Researcher: What are the two sequences?

Modeller: The target is a response regulator from an Acidobacteriota bacterium, possibly just one domain of it: MGLRPSGCLLGRRRGSSVMERPTVLLVEDNRLLRWCVSCALNSGGCSVLAPETVEEALRLMPGQKFNVLVTDCRLTDGHDGFEILARIREQYPQISSILISAESDPQLTMRAQQAGFNVIIEKPCPVAEIVGAVHALAGVTP
The binder is a nanobody, and this is the first parent sequence: QVQLVESGGGLVQPGRSLRLSCAASGYTIKYLIMAWYRQAPGKQRELVASITSKGSANYADSVKGRFTISRDNGKNTVYLQMNSLKPEDTAVYYCNVPNGRYWGQGTQVTVSS

In silico complex, binder last:
Amino acid sequence: MGLRPSGCLLGRRRGSSVMERPTVLLVEDNRLLRWCVSCALNSGGCSVLAPETVEEALRLMPGQKFNVLVTDCRLTDGHDGFEILARIREQYPQISSILISAESDPQLTMRAQQAGFNVIIEKPCPVAEIVGAVHALAGVTP
Amino acid sequence: QVQLVESGGGLVQPGRSLRLSCAASGYTIKYLIMAWYRQAPGKQRELVASITSKGSANYADSVKGRFTISRDNGKNTVYLQMNSLKPEDTAVYYCNVPNGRYWGQGTQVTVSS
């Protein structure tokens, strides 16, 4: 069982987190990466929904609250992360967002900013970078 | 509480330079895209420059070659070096994250003879 929130207290405060757990929608089509990122986010104090498909994500969203979208830039079946953000903003206009991409060119960066992505993370990346970005965005979310 | 505080503006003659600073508190900017925007009287706020967490920068065509965005994550601060200023650069300058909802007071830049 090993739940020890230690030391810092109670509620254990994961260090600086004194607010409710950030709720993350993770849209990543690589099964192993999706699993690793989900585990790291859960261990880092987040609640994560990581559907296998975009259609599943959209079907499950009504009635849930999400603080942060984490999406791959390109997804199988021809979807892309920009399309996902646009669709999700119809229901969650205040959602903060992270784009994960294998591309690093300046046009992608400009497009991501214009679409309203708050963070771009270039692959390959440590999972800790994704977790840190989620927590930084949770600090600016209502 | 989350705050972004812009500073460094002023009244300058055309051709001169200014350096703007944006200090963030209440969160870390380390992972975030940060951007400078400006709003001239009667116009919509427009993007001037953006910079990723790893330092890749983009610029509006009207300022490319004259302005440089940079960041110092250790100081939780973003900068805009503005060289060769023109009267058309006159505006209130703001920093924010993309799609950010909360705006600071901004810092006024006025370029006039």

Researcher: Where does the nanobody sit?

Modeller: On a surface built from helix residues such as Thr109, Met110, Gln113, Glu129, Ala133 and Val140, the strand residues Val119 and Ile120, and loop residues including Gln94, Gly116, Asn118 and Pro142. All three CDRs take part. Numbers simply run along each chain. Structures and outcomes alike are computed, not measured: every verdict on binding is a prediction resting on a score for a modelled interface.

Researcher: Start with I33E, in CDR1. Ile33 pairs backbone to backbone with target Asn118 and lies against Asn118, Val119 and Ile120. Is the I33E mutant predicted to bind the target more strongly?

Modeller: No, it is predicted to bind more weakly, so the parent sequence stays. The model no longer places residue 33 reliably, so there are no new contacts to read. A likely reason is that glutamate brings a negative charge to a spot lined by Val119 and Ile120, where a greasy side chain fits better.

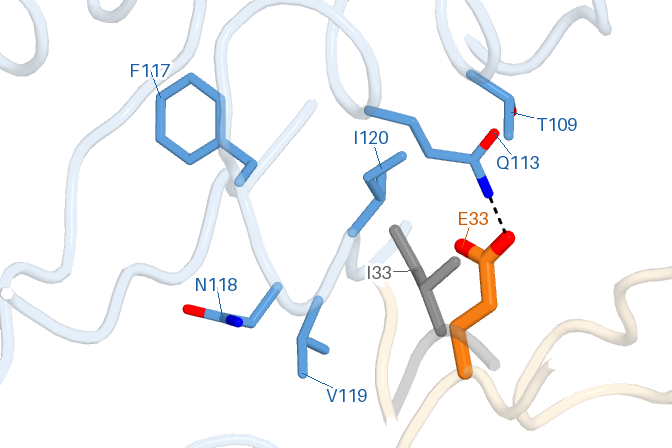
I33E in close-up, with the old side chain gray, the new one orange and target residues blue, among them Asn118, Val119 and Ile120. Throughout, dashed lines are the polar contacts of just the one model drawn; the text goes by what most predictions agree on, which may be fewer bonds.

Researcher: Next is P98L, in CDR3. Pro98 rests on target Gln113, and its backbone hydrogen-bonds to Asn118. How would P98L change the interaction with the target?

Modeller: It likely wouldn't change it; the prediction is about level, and the parent sequence is kept. Leu98 still rests on Gln113, but the backbone bond to Asn118 goes, as does a hydrogen bond from binder Tyr37 to Gln113. One nonpolar side chain replaces another, which may be why so little shifts overall.

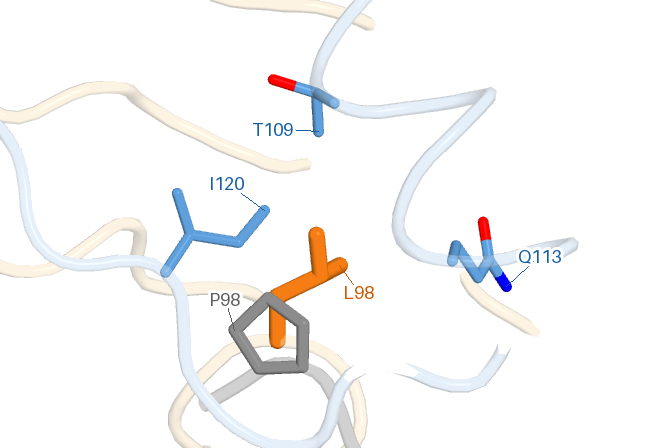
P98L in close-up, the old binder laid onto the new pose, with target residues Thr109, Gln113 and Ile120.

Researcher: Then G100I, also in CDR3. Gly100 has no steady contact with the target. Is G100I harmful or helpful?

Modeller: Neither, apparently: predicted binding is about the same, and the parent sequence stays. Ile100 now reaches target Val140, and the pose moves. Binder Val2 gains Gly139 and Leu32 gains Ala136, while Tyr37 loses its hydrogen bond to Gln113. Perhaps the gains and the loss roughly cancel.

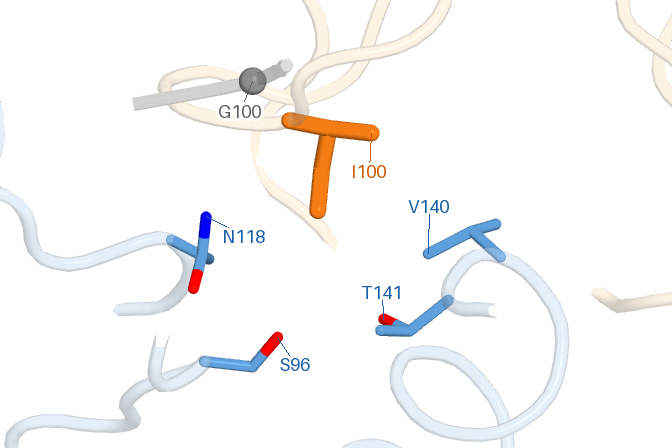
G100I in close-up, with target residues Ser96, Asn118, Val140 and Thr141.

Researcher: Now Y27N, in CDR1. Tyr27 lies against target Val140. State how the Y27N substitution alters the interaction between the binder and the target.

Modeller: The interaction is predicted to be enhanced, by a large margin, and Y27N is carried forward. Asn27 gives up Val140, and its side chain hydrogen-bonds to the backbone of target Ala136. Binder Asn99 also gains hydrogen bonds, to Arg89 and to the backbone of Pro93. The likely reason is that a small polar side chain can satisfy exposed backbone here, though the Asn99 bonds may share in the gain.

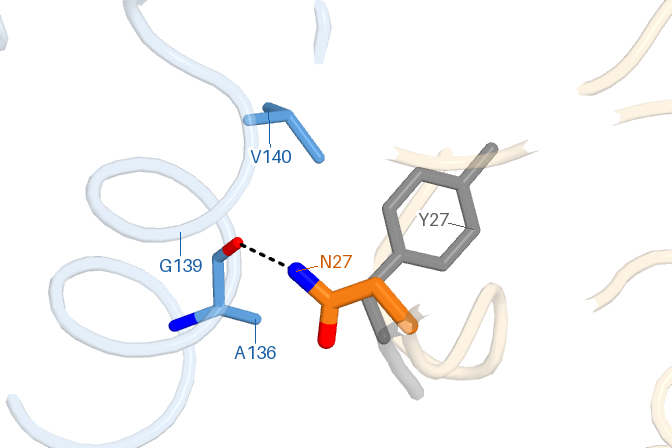
Y27N in close-up, with target residues Ala136, Gly139 and Val140.

Researcher: On that new parent, take N58D, in CDR2. Asn58 packs against target Met110. Is the N58D mutant predicted to bind more strongly?

Modeller: No, it is expected to bind more weakly, and it is dropped. Asp58 still sits against Met110, so the contact list looks unchanged. The chemistry offers a hint: a negative charge probably suits a methionine neighbour less well than a neutral side chain does.

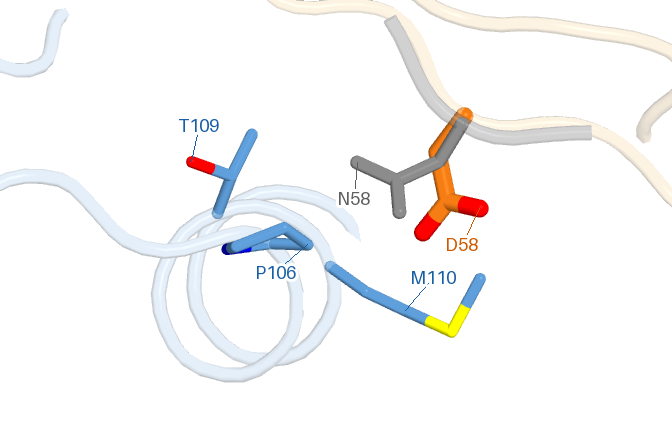
N58D in close-up, with target residues Pro106, Thr109 and Met110.

Researcher: S56R is also in CDR2. Ser56 only grazes target Thr109. How would S56R change the interaction?

Modeller: It would strengthen it, according to the prediction, and S56R joins Y27N in the parent sequence. Arg56 packs on Thr109, forms a salt bridge with target Glu122 and hydrogen-bonds to the backbone of Ser104. A long, positively charged side chain likely finds partners here that serine is too short to reach.

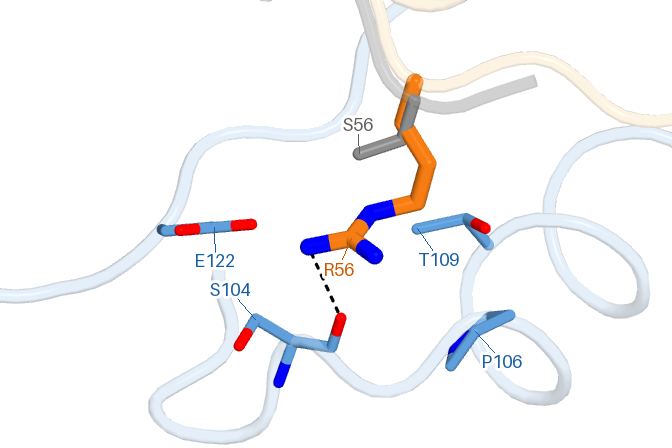
S56R in close-up, with target residues Ser104, Pro106, Thr109 and Glu122.

Researcher: Back to position 100 with G100S. Gly100 still makes no steady contact. Is G100S harmful or helpful?

Modeller: Harmful, apparently, and the predicted drop is large; the glycine stays. Ser100 merely brushes target Asn118. Around it, Ser50 and Asn99 gain hydrogen bonds to Gln113, but Arg56 comes off Thr109 and Pro98 comes off Gly116. Those mixed changes don't explain so big a fall.

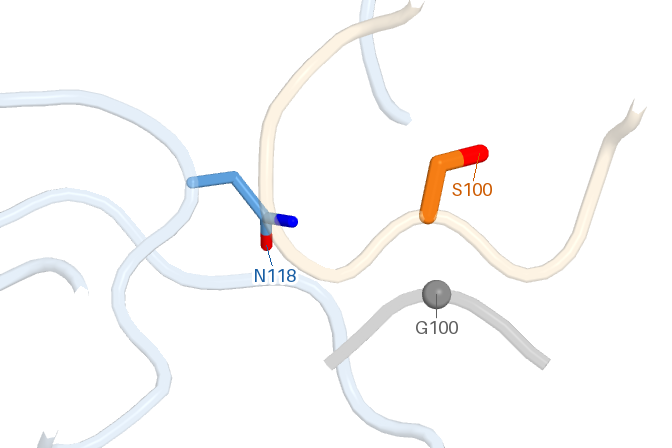
G100S in the parent carrying Y27N+S56R, with target residue Asn118.

Researcher: R101H is at the end of CDR3. Arg101 packs on target Gln94. State how R101H alters the interaction.

Modeller: The interaction is predicted to be diminished, so Arg101 remains. His101 touches both Gln94 and Pro142, so its own contacts don't account for the loss. Elsewhere, Ser50 loses packing on Gln113, Arg56 on Thr109 and Pro98 on Asn118, and this loosening may be the cost.

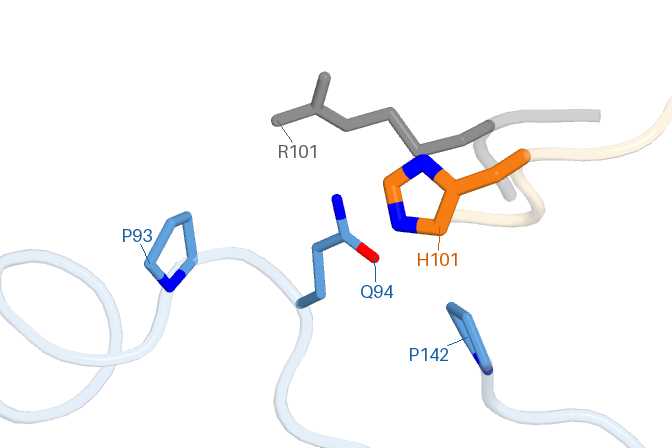
R101H in close-up, with target residues Pro93, Gln94 and Pro142.

Researcher: Return to position 58, this time with N58L. Asn58 packs on Met110. Is the N58L mutant predicted to bind more strongly?

Modeller: Yes, it is predicted to bind more strongly, and the parent sequence now carries Y27N+S56R+N58L. Leu58 covers Met110 and adds Gln113. Val2 gains a backbone pairing and packing with Gly139, and Leu32 gains Val140, although Ser50 and Pro98 lose some packing. Leucine is nonpolar, which likely suits Met110 better than asparagine or a charged aspartate.

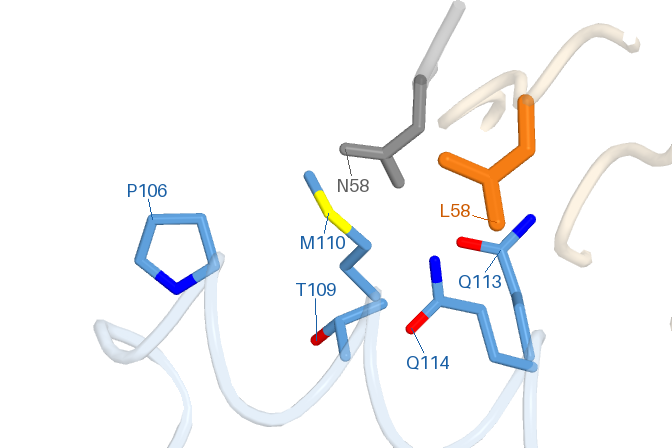
N58L in close-up, with target residues Pro106, Thr109, Met110, Gln113 and Gln114.

Researcher: The parent has changed, so G100S can be asked again. Gly100 still has no steady contact. How would G100S change the interaction now?

Modeller: It would weaken it, again by a large predicted margin, and the edit is dropped. Ser100 brushes Asn118 as before. The pose moves, and contacts from Val2 to Gly139, Leu32 to Val140 and Thr52 to Gln113 disappear. Those losses fit the outcome, but why serine triggers them isn't clear, especially as the bulkier isoleucine came out level in the first parent.

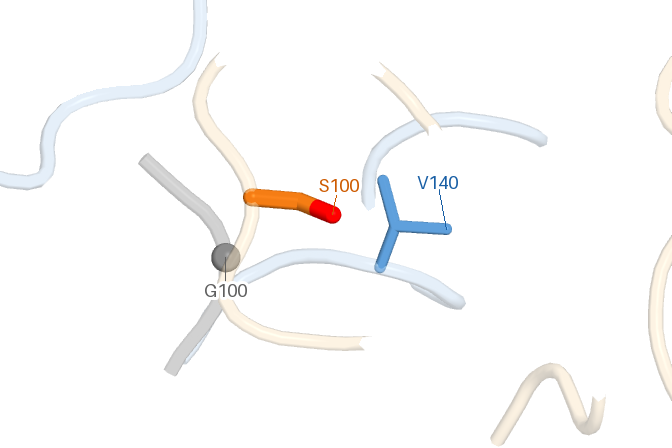
G100S in the parent carrying Y27N+S56R+N58L, with target residue Val140.

Researcher: I33R puts a different side chain at position 33. Ile33 keeps its backbone pairing with Asn118 and packs on Asn118 and Ile120. Is I33R harmful or helpful?

Modeller: Harmful, apparently, with a large predicted loss, so Ile33 stays. As with glutamate, the model gives no reliable placement for the new residue. Opposite charges both fail in the predictions, which suggests that charge itself, rather than its sign, is the problem beside Ile120.

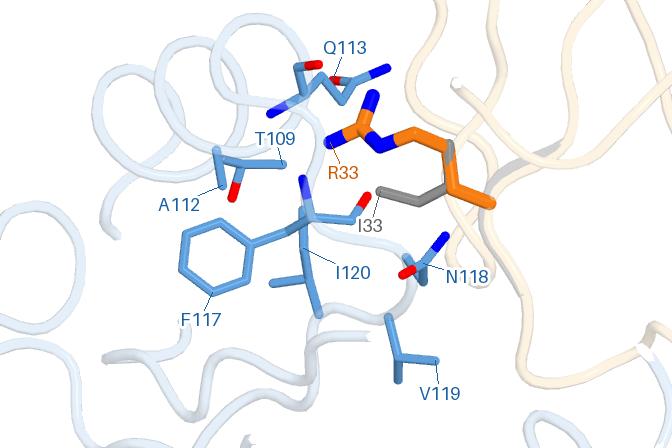
I33R laid onto the earlier design's pose, with target residues including Gln113, Asn118, Val119 and Ile120.

Researcher: Y31M is in CDR1 too. Tyr31 packs on target Glu129, Gly132 and Ala133. State how Y31M alters the interaction.

Modeller: It is predicted to leave the interaction essentially unaltered, and the parent sequence is kept. Met31 covers the same three residues, though Val2 loses packing on Gly139 and Asn27 loses its hydrogen bond to the Ala136 backbone. Both side chains are large and can cover this surface, which probably explains the near tie.

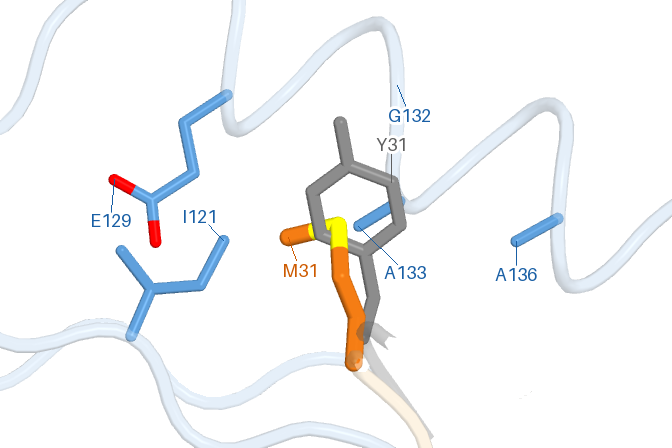
Y31M in close-up, with target residues Ile121, Glu129, Gly132, Ala133 and Ala136.

Researcher: I51V is in CDR2. Ile51 only skims target Gln113. Is the I51V mutant predicted to bind more strongly?

Modeller: No, it appears comparable in the prediction, and Ile51 stays. Val51 skims Gln113 in the same way. The edit trims a nonpolar side chain slightly at a spot with little contact, so a small effect is unsurprising.

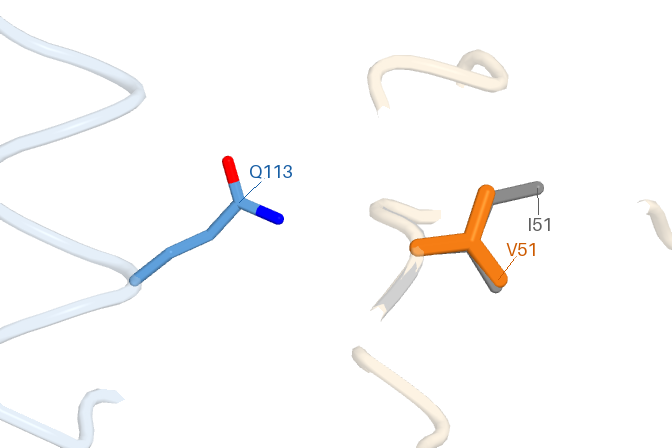
I51V in close-up, with target residue Gln113.

Researcher: Now S53F, in CDR2. Ser53 makes only slight contact with target Ile120. How would S53F change the interaction?

Modeller: It would weaken it, by prediction, and the serine is retained. Phe53 packs on Glu129, while Tyr31 and Ile33 gain Val119 and Tyr37 gains a hydrogen bond to Gln113. Against that, Val2 loses its pairing with Gly139 and its packing on Gly139 and Val140. Accommodating a bulky aromatic ring may cost those Val2 contacts.

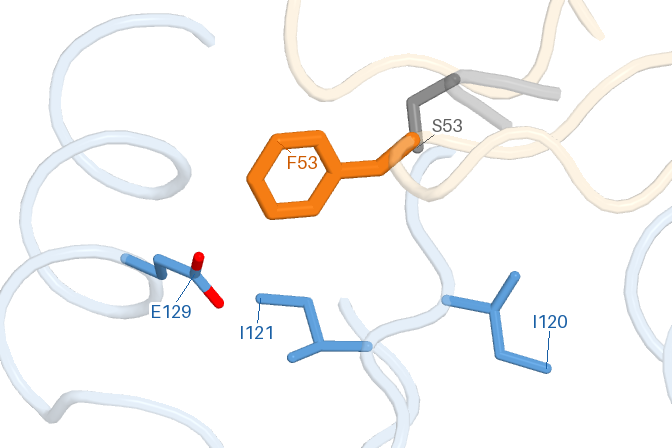
S53F in close-up, with target residues Ile120, Ile121 and Glu129.

Researcher: Last, S50G, at the start of CDR2. Ser50 hydrogen-bonds to target Gln113. Is S50G harmful or helpful?

Modeller: Harmful, apparently, and the predicted loss is large; the parent sequence stands. Residue 50 no longer has a reliable placement. Glycine has no side chain to offer Gln113 a hydrogen bond, which is the likeliest reason.

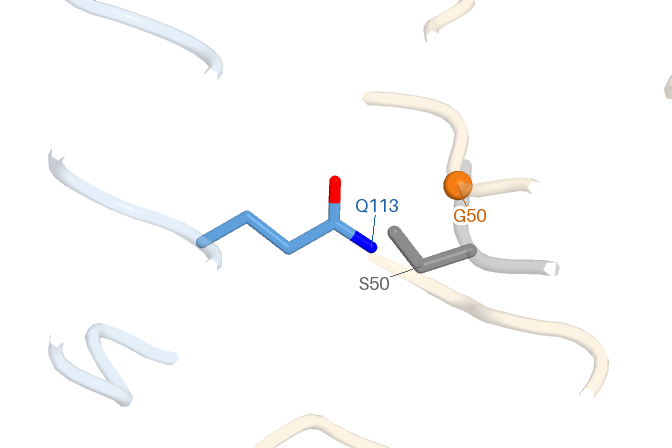
S50G in close-up, with target residue Gln113.

Researcher: Which sequence comes out best?

Modeller: The parent carrying Y27N+S56R+N58L, predicted to bind far better than the starting nanobody: QVQLVESGGGLVQPGRSLRLSCAASGNTIKYLIMAWYRQAPGKQRELVASITSKGRALYADSVKGRFTISRDNGKNTVYLQMNSLKPEDTAVYYCNVPNGRYWGQGTQVTVSS

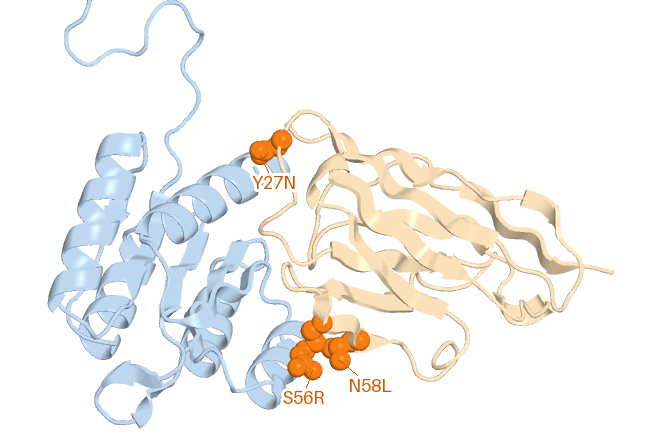
The whole complex, target pale blue and binder pale orange, with the changed side chains at positions 27, 56 and 58 as orange spheres.

Researcher: So what does this target want from a binder?

Modeller: The predictions favor a nonpolar, uncharged residue 33 beside Asn118 and Ile120, and a nonpolar residue 58 over Met110 and Gln113. They favor a small polar side chain at 27, near the Ala136 backbone, and a hydroxyl at 50 for Gln113. At 56 they favor a long, positive side chain; its salt bridge to Glu122 is absent from the final model, where Arg56 instead packs on Pro106 and Thr109, so that bond may not be the whole story. Arg101 is worth keeping over histidine, near Pro142.

Researcher: And what should be avoided?

Modeller: Charge at 33, a negative charge at 58, a bulky ring at 53, and serine at 100, where the contacts never fully explain the harm. Positions 31 and 51 tolerate the similar side chains tried, as does 98, though that one was tested only in the starting sequence. All of this is what the models favor, and whether any of these nanobodies really binds remains unknown.